# Tuning a minibinder against a calponin-homology domain

The target is the calponin-homology domain of human abnormal spindle-like microcephaly-associated protein.

Target sequence: SENIKLLMDWVNAVCAFYNKKVENFTVSFSDGRVLCYLIHHYHPCYVPFDAICQRTTQTVECTQTGSVVLNSSSESDDSSLDMSLKAFDHENTSELYKELLENEKKNFHLVRSAVRDLGGIPAMINHSDMSNTIPDEKVVITYLSFLCARLL

Starting binder, 90 residues: LDERLFRKYAALVFLKLLDAVLNSEDEEDLDDERMYEKFEKALEEAEEEAKEDEELKDFVADPEYLEAGKEYARELFEQGRDAFRRLKRR

The target site combines a largely nonpolar loop (Gly120 to Asn126), a helical face (Lys138 to Ala149), the acidic Asp129 and Asp136, and Asn3. The binder meets it mainly with helices 1 and 4.

All structures and outcomes here are computed, and experiments might show something different. Each candidate is compared with its parent, the best design so far, and only improvements are carried forward.

## 1. Asp53→Ser

Binder Asp53, in a loop, grazes target Lys138. Where this mutation is made, predicted affinity is preserved. Ser53 makes no lasting target contact, suggesting that the original one matters little. The parent stays.

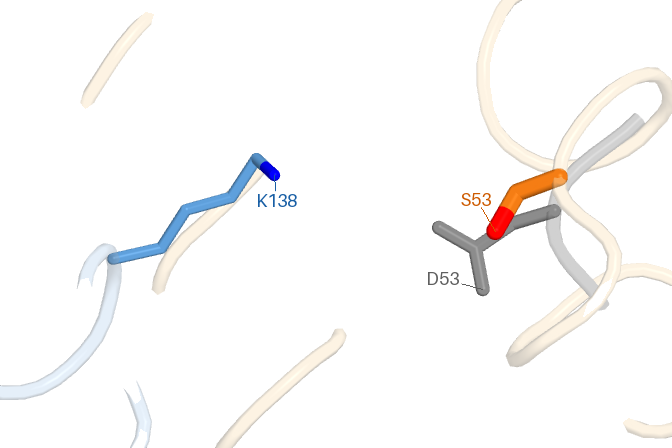
Asp53→Ser near target Lys138, with the old side chain gray, the new one orange and the target blue. Here and below, any dashes link polar atoms that lie close in one sampled model; only those that persist from model to model count as bonds in the text.

## 2. Ala11→Ile

Ala11, on binder helix 1, rests against target Lys138 and Val139. The predicted consequence of the mutation is weakened binding. No reliable pose emerges, but a branched side chain may be too bulky for this space.

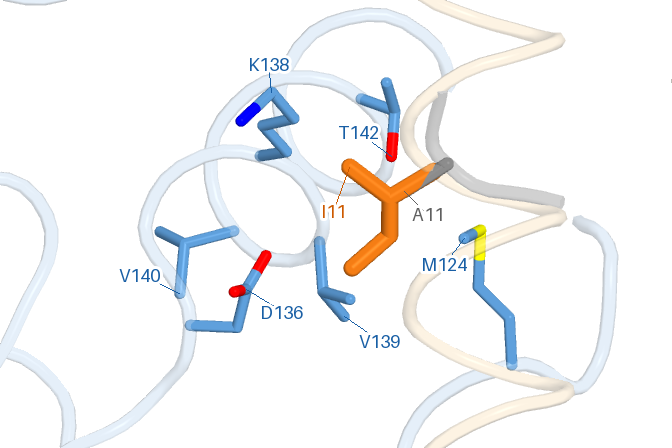
Ala11→Ile laid onto the parent's pose, near target Lys138, Val139 and Thr142.

## 3. Gly80→Phe

Gly80, on binder helix 4, just reaches target Gly120, Pro122 and Phe146. The variant will presumably bind on par with the parent.

Phe80 lies against those residues and target Ile121. Other contacts form too, but binder Gln79 loses its hold on target Pro122 and Ala123. Gains and losses may cancel, and the mutation is not kept.

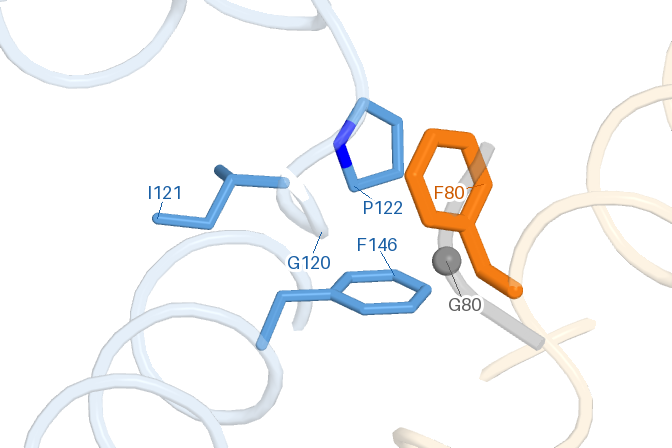
Gly80→Phe with target Gly120, Ile121, Pro122 and Phe146.

## 4. Phe14→Arg and Gly80→Leu

Phe14, on binder helix 1, contacts target Thr142 and Phe146, while binder Gly80 skims the target's loop and Phe146. Predicted affinity is decreased relative to the parent.

The pose is uncertain. Placing a charge in a mostly nonpolar patch is plausibly costly, though neither mutation is tested alone.

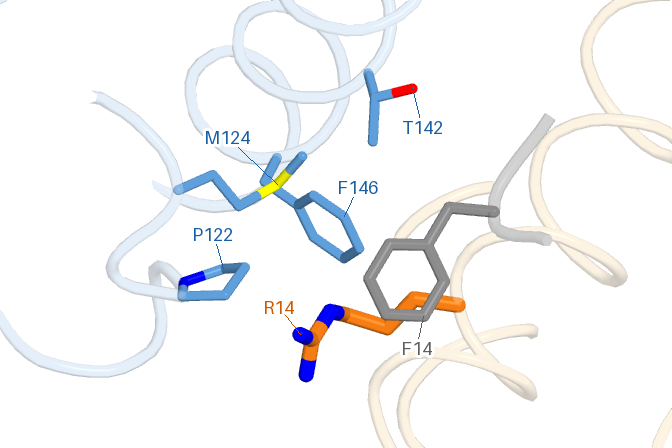
Phe14→Arg with target Pro122, Met124, Thr142 and Phe146.

## 5. Arg7→Glu

Arg7, on binder helix 1, forms a salt bridge with target Asp129. The expected effect on affinity is detrimental. There is no dependable pose to inspect, but reversing the charge probably turns attraction into repulsion.

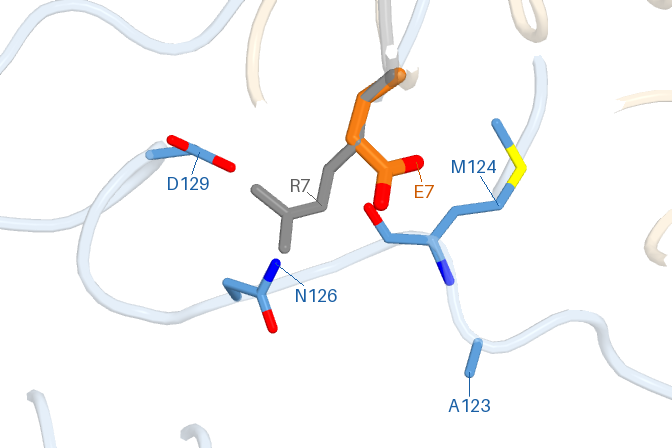
Arg7→Glu with target Met124, Asn126 and Asp129.

## 6. Arg7→Phe and Ala11→Phe

Binder Arg7 pairs with target Asp129, and binder Ala11 sits against target Lys138 and Val139. In terms of predicted binding, this candidate is a step backward.

It cannot be placed with confidence. Losing the salt bridge, crowding position 11, or both could be responsible.

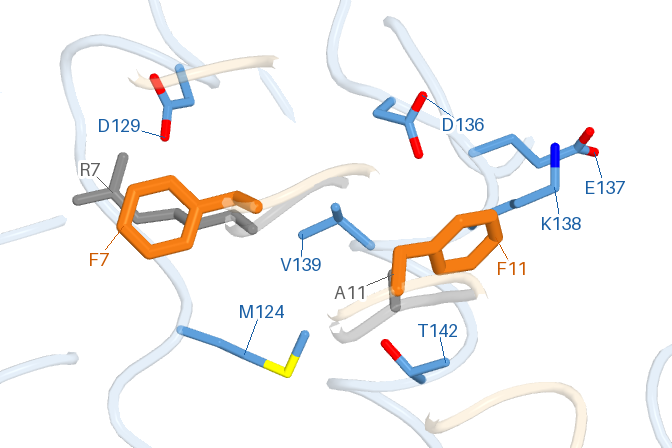
Arg7→Phe and Ala11→Phe laid onto the parent's pose, near target Asp129, Lys138 and Val139.

## 7. Lys16→Arg

Lys16, on binder helix 1, has no persistent contact with the target. With this mutation, predicted affinity climbs.

Arg16 has none either. A salt bridge appears between binder Glu49 and target Lys138, so the benefit may be indirect, though the contacts do not show how. This candidate becomes the parent.

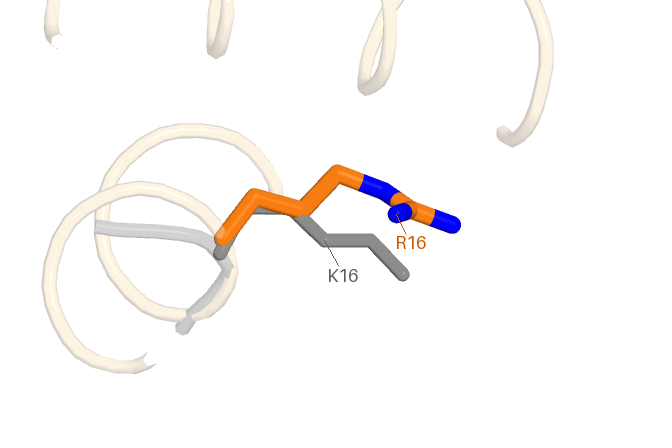
Lys16→Arg, with no target residue close enough to draw.

## 8. Arg4→Asp

Arg4, on binder helix 1, lies against target Asp129. The computed consequence is weakened binding.

Asp4 keeps that contact but brings two negative charges together, which likely repel. Salt bridges from binder Lys8 to target Asp136 and from binder Glu49 to target Lys138 also disappear.

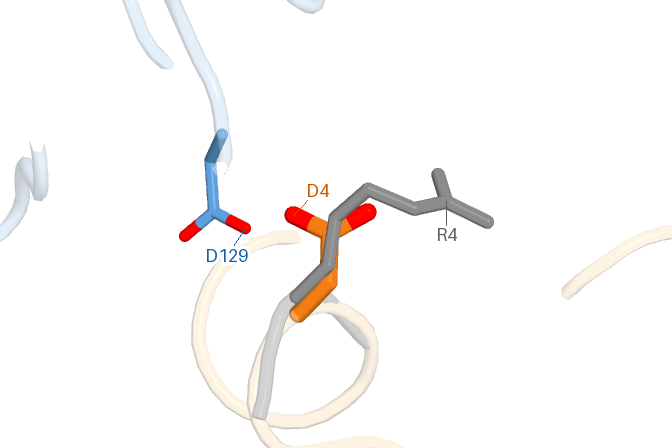
Arg4→Asp with target Asp129.

## 9. Leu15→Ser

Leu15, on binder helix 1, leans on target Lys138. The variant will presumably bind far more weakly than the parent.

No trustworthy pose results. Serine is small and polar, so it probably cannot replace leucine's hydrophobic packing, for which lysine's long carbon chain is a suitable partner.

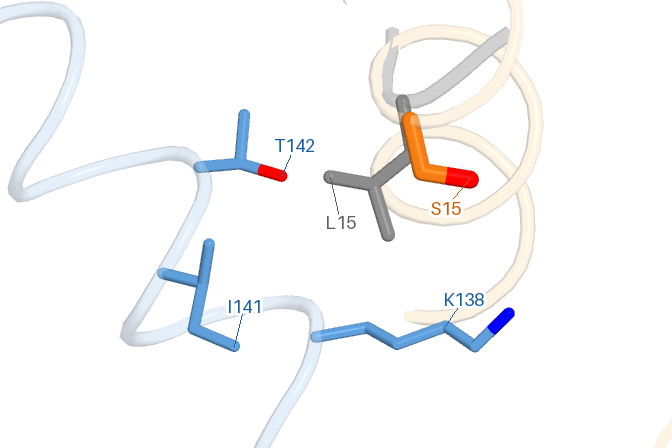
Leu15→Ser with target Lys138, Ile141 and Thr142.

## 10. Gln79→Trp

Gln79, on binder helix 4, contacts target Pro122 and hydrogen-bonds to the backbone of target Ala123. Modelled affinity is decreased relative to the parent.

Trp79 covers target Gly120, Ile121 and Pro122 but lacks that hydrogen bond. Despite some gains elsewhere, binder Phe14, Glu49 and Ala83 lose contacts with target Met124, Lys138 and Phe146, respectively. The large ring may shift how the binder sits.

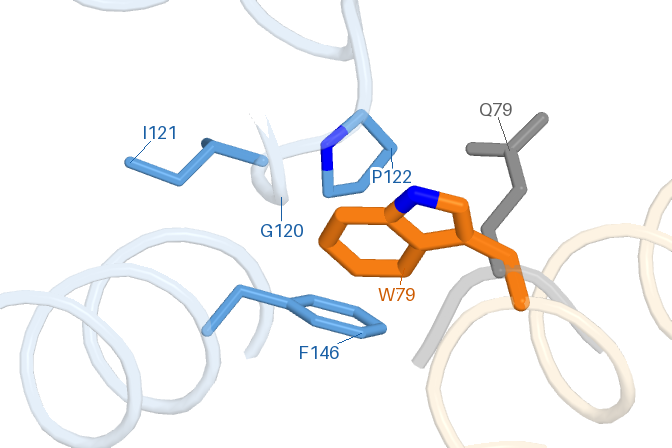
Gln79→Trp with the parent laid onto the new pose, near target Gly120, Ile121, Pro122 and Phe146.

## 11. Leu12→Glu and Gly80→Tyr

Leu12, on binder helix 1, contacts target Lys138, while binder Gly80 only brushes target Gly120, Pro122 and Phe146. The expected effect on affinity is strongly beneficial.

Glu12 keeps the packing and adds a salt bridge to target Lys138. Tyr80 spreads over target Gly120, Ile121, Pro122 and Phe146. Phenylalanine made similar contacts without a net gain, so filling that space may not suffice. The salt bridge, the tyrosine or their combination could explain the result. Both mutations enter the parent.

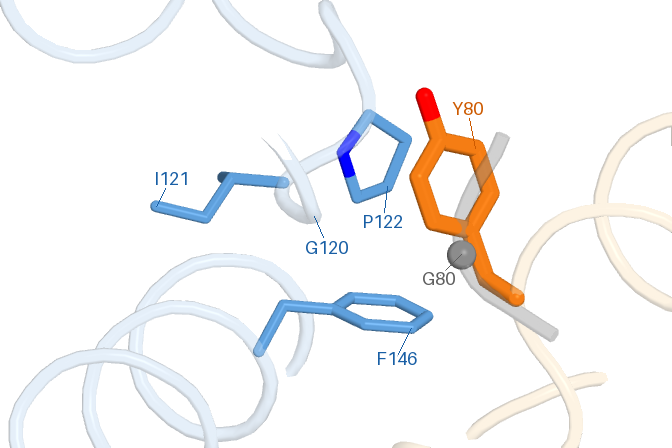
Gly80→Tyr with target Gly120, Ile121, Pro122 and Phe146.

## 12. Asp62→Asn

Binder Asp62 lies in a loop, without a stable target contact. In terms of predicted binding, the mutation is a step backward. Asn62 does not engage the target either, so the contacts leave this unexplained.

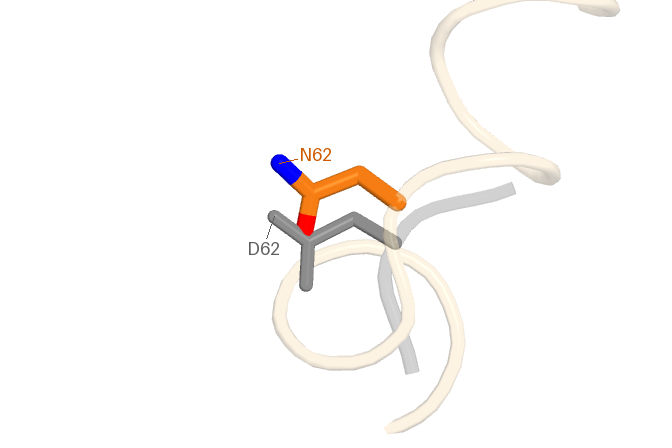
Asp62→Asn, with no target residue close enough to draw.

## 13. Ala10→Val and Leu76→Phe

Binder Ala10 (helix 1) and Leu76 (helix 4) lightly touch target Met124 and Pro122, respectively. Where both mutations are made, predicted affinity falls sharply.

Val10 still only grazes target Met124, while Phe76 presses on target Pro122 and Met124. Binder Arg86 loses a hydrogen bond to the backbone of target Ala149. Added bulk near the loop may be unfavorable, but neither mutation can be singled out.

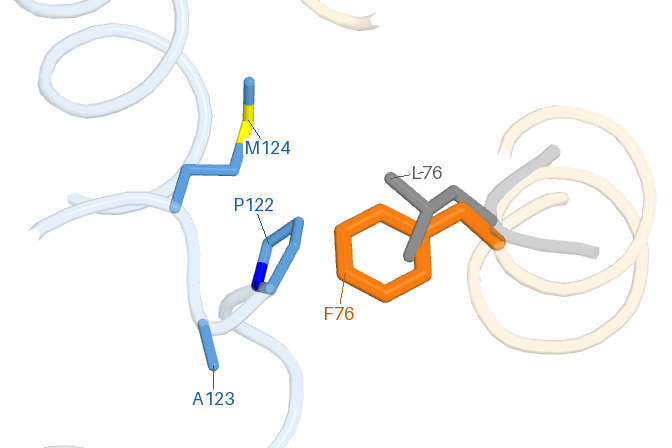
Leu76→Phe with target Pro122, Ala123 and Met124.

## 14. Leu18→Ile

Leu18, on binder helix 1, makes glancing contact with target Ser145. The predicted consequence is greatly strengthened binding.

Ile18 only skims target Asn3, Thr142 and Ser145. Binder Phe14 trades target Phe146 for Met124, and binder Arg86 and Leu87 lose contacts with target Ala149. Subtle repacking is possible, but the contacts do not explain so large a gain. This candidate becomes the parent.

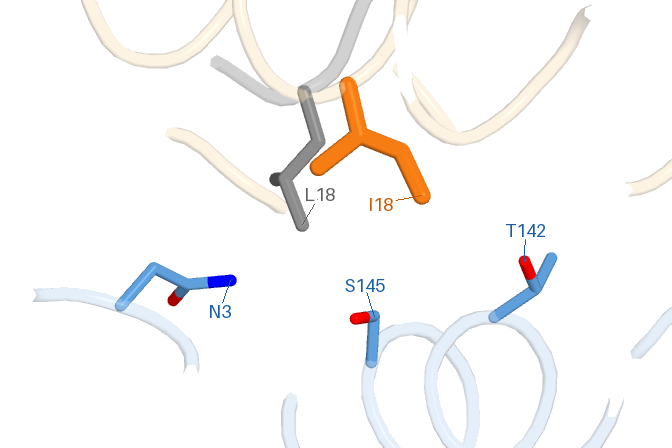
Leu18→Ile with target Asn3, Thr142 and Ser145.

## 15. Ala11→Val

Binder Ala11 still nestles against target Lys138 and Val139. The variant will presumably bind far more weakly than the parent.

Val11 additionally reaches target Thr142, but binder Lys8, Phe14 and Leu15 lose packing against target Asp136, Thr142 and Ile141, respectively. Extra bulk probably wedges helix 1 away, which would also fit the isoleucine and phenylalanine candidates at this position.

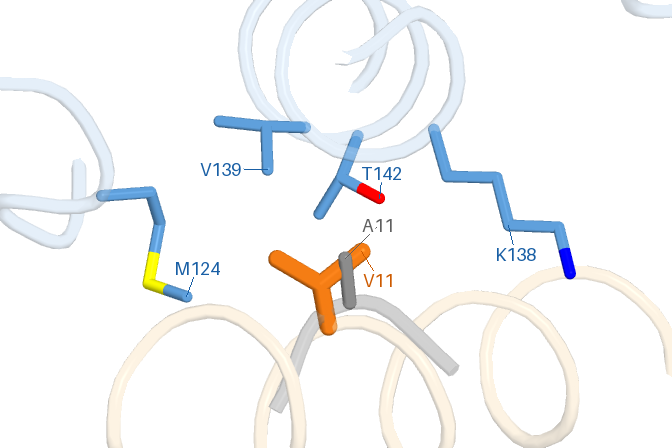
Ala11→Val with target Met124, Lys138, Val139 and Thr142.

## 16. Ala83→Phe and Arg86→Gln

On binder helix 4, Ala83 contacts target Gly120 and Phe146, and Arg86 just reaches target Gly120. No effect on affinity is expected.

Phe83 rests on target Ser145, Phe146 and Ala149, and binder Phe14 and Tyr80 also gain packing against target Phe146. Gln86 has no lasting contact. The mutations may offset each other or each matter little, and the parent stays.

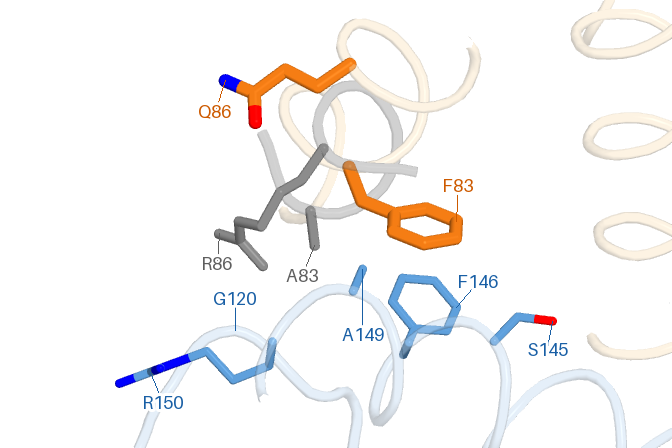
Ala83→Phe and Arg86→Gln with target Gly120, Ser145, Phe146 and Ala149.

## What this target wants

The best design is candidate 14, which carries Leu12→Glu, Lys16→Arg, Leu18→Ile and Gly80→Tyr. It is predicted to bind far better than the starting design, with a confidently modelled interface.

Final binder: LDERLFRKYAAEVFLRLIDAVLNSEDEEDLDDERMYEKFEKALEEAEEEAKEDEELKDFVADPEYLEAGKEYARELFEQYRDAFRRLKRR

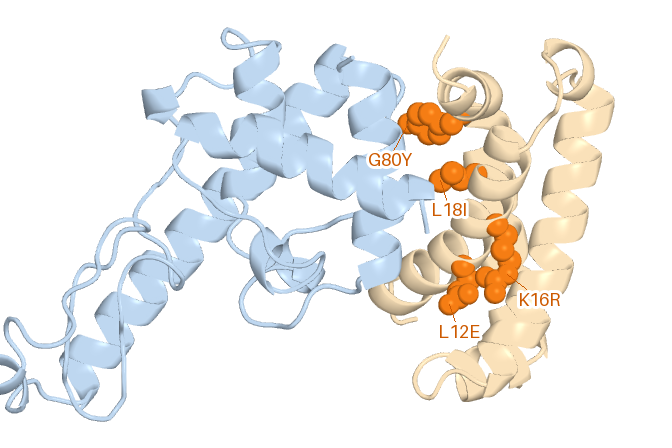
The final complex, with the target pale blue, the binder pale orange and the mutated side chains as orange spheres.

On binder helix 1, the predictions favor complementary charges: Arg4 and Arg7 by target Asp129, Lys8 by target Asp136, and Glu12 by target Lys138. They also favor a small Ala11 beside hydrophobic Phe14 and Leu15, which together cover target Met124 and the helical face. Arg16 and Ile18 are preferred for less obvious reasons.

On binder helix 4, the favored design lays aromatic Tyr80 across target Gly120 to Pro122, although its benefit is seen only together with Glu12. The binder's nonpolar Ala83, Phe84 and Leu87 gather around target Phe146.

The predictions argue against acidic residues at binder positions 4 and 7, added bulk at 11, a small polar residue at 15, asparagine at 62, tryptophan at 79, and enlarging 10 and 76 together. Overall, they favor matched charges and a close fit over simply adding larger side chains.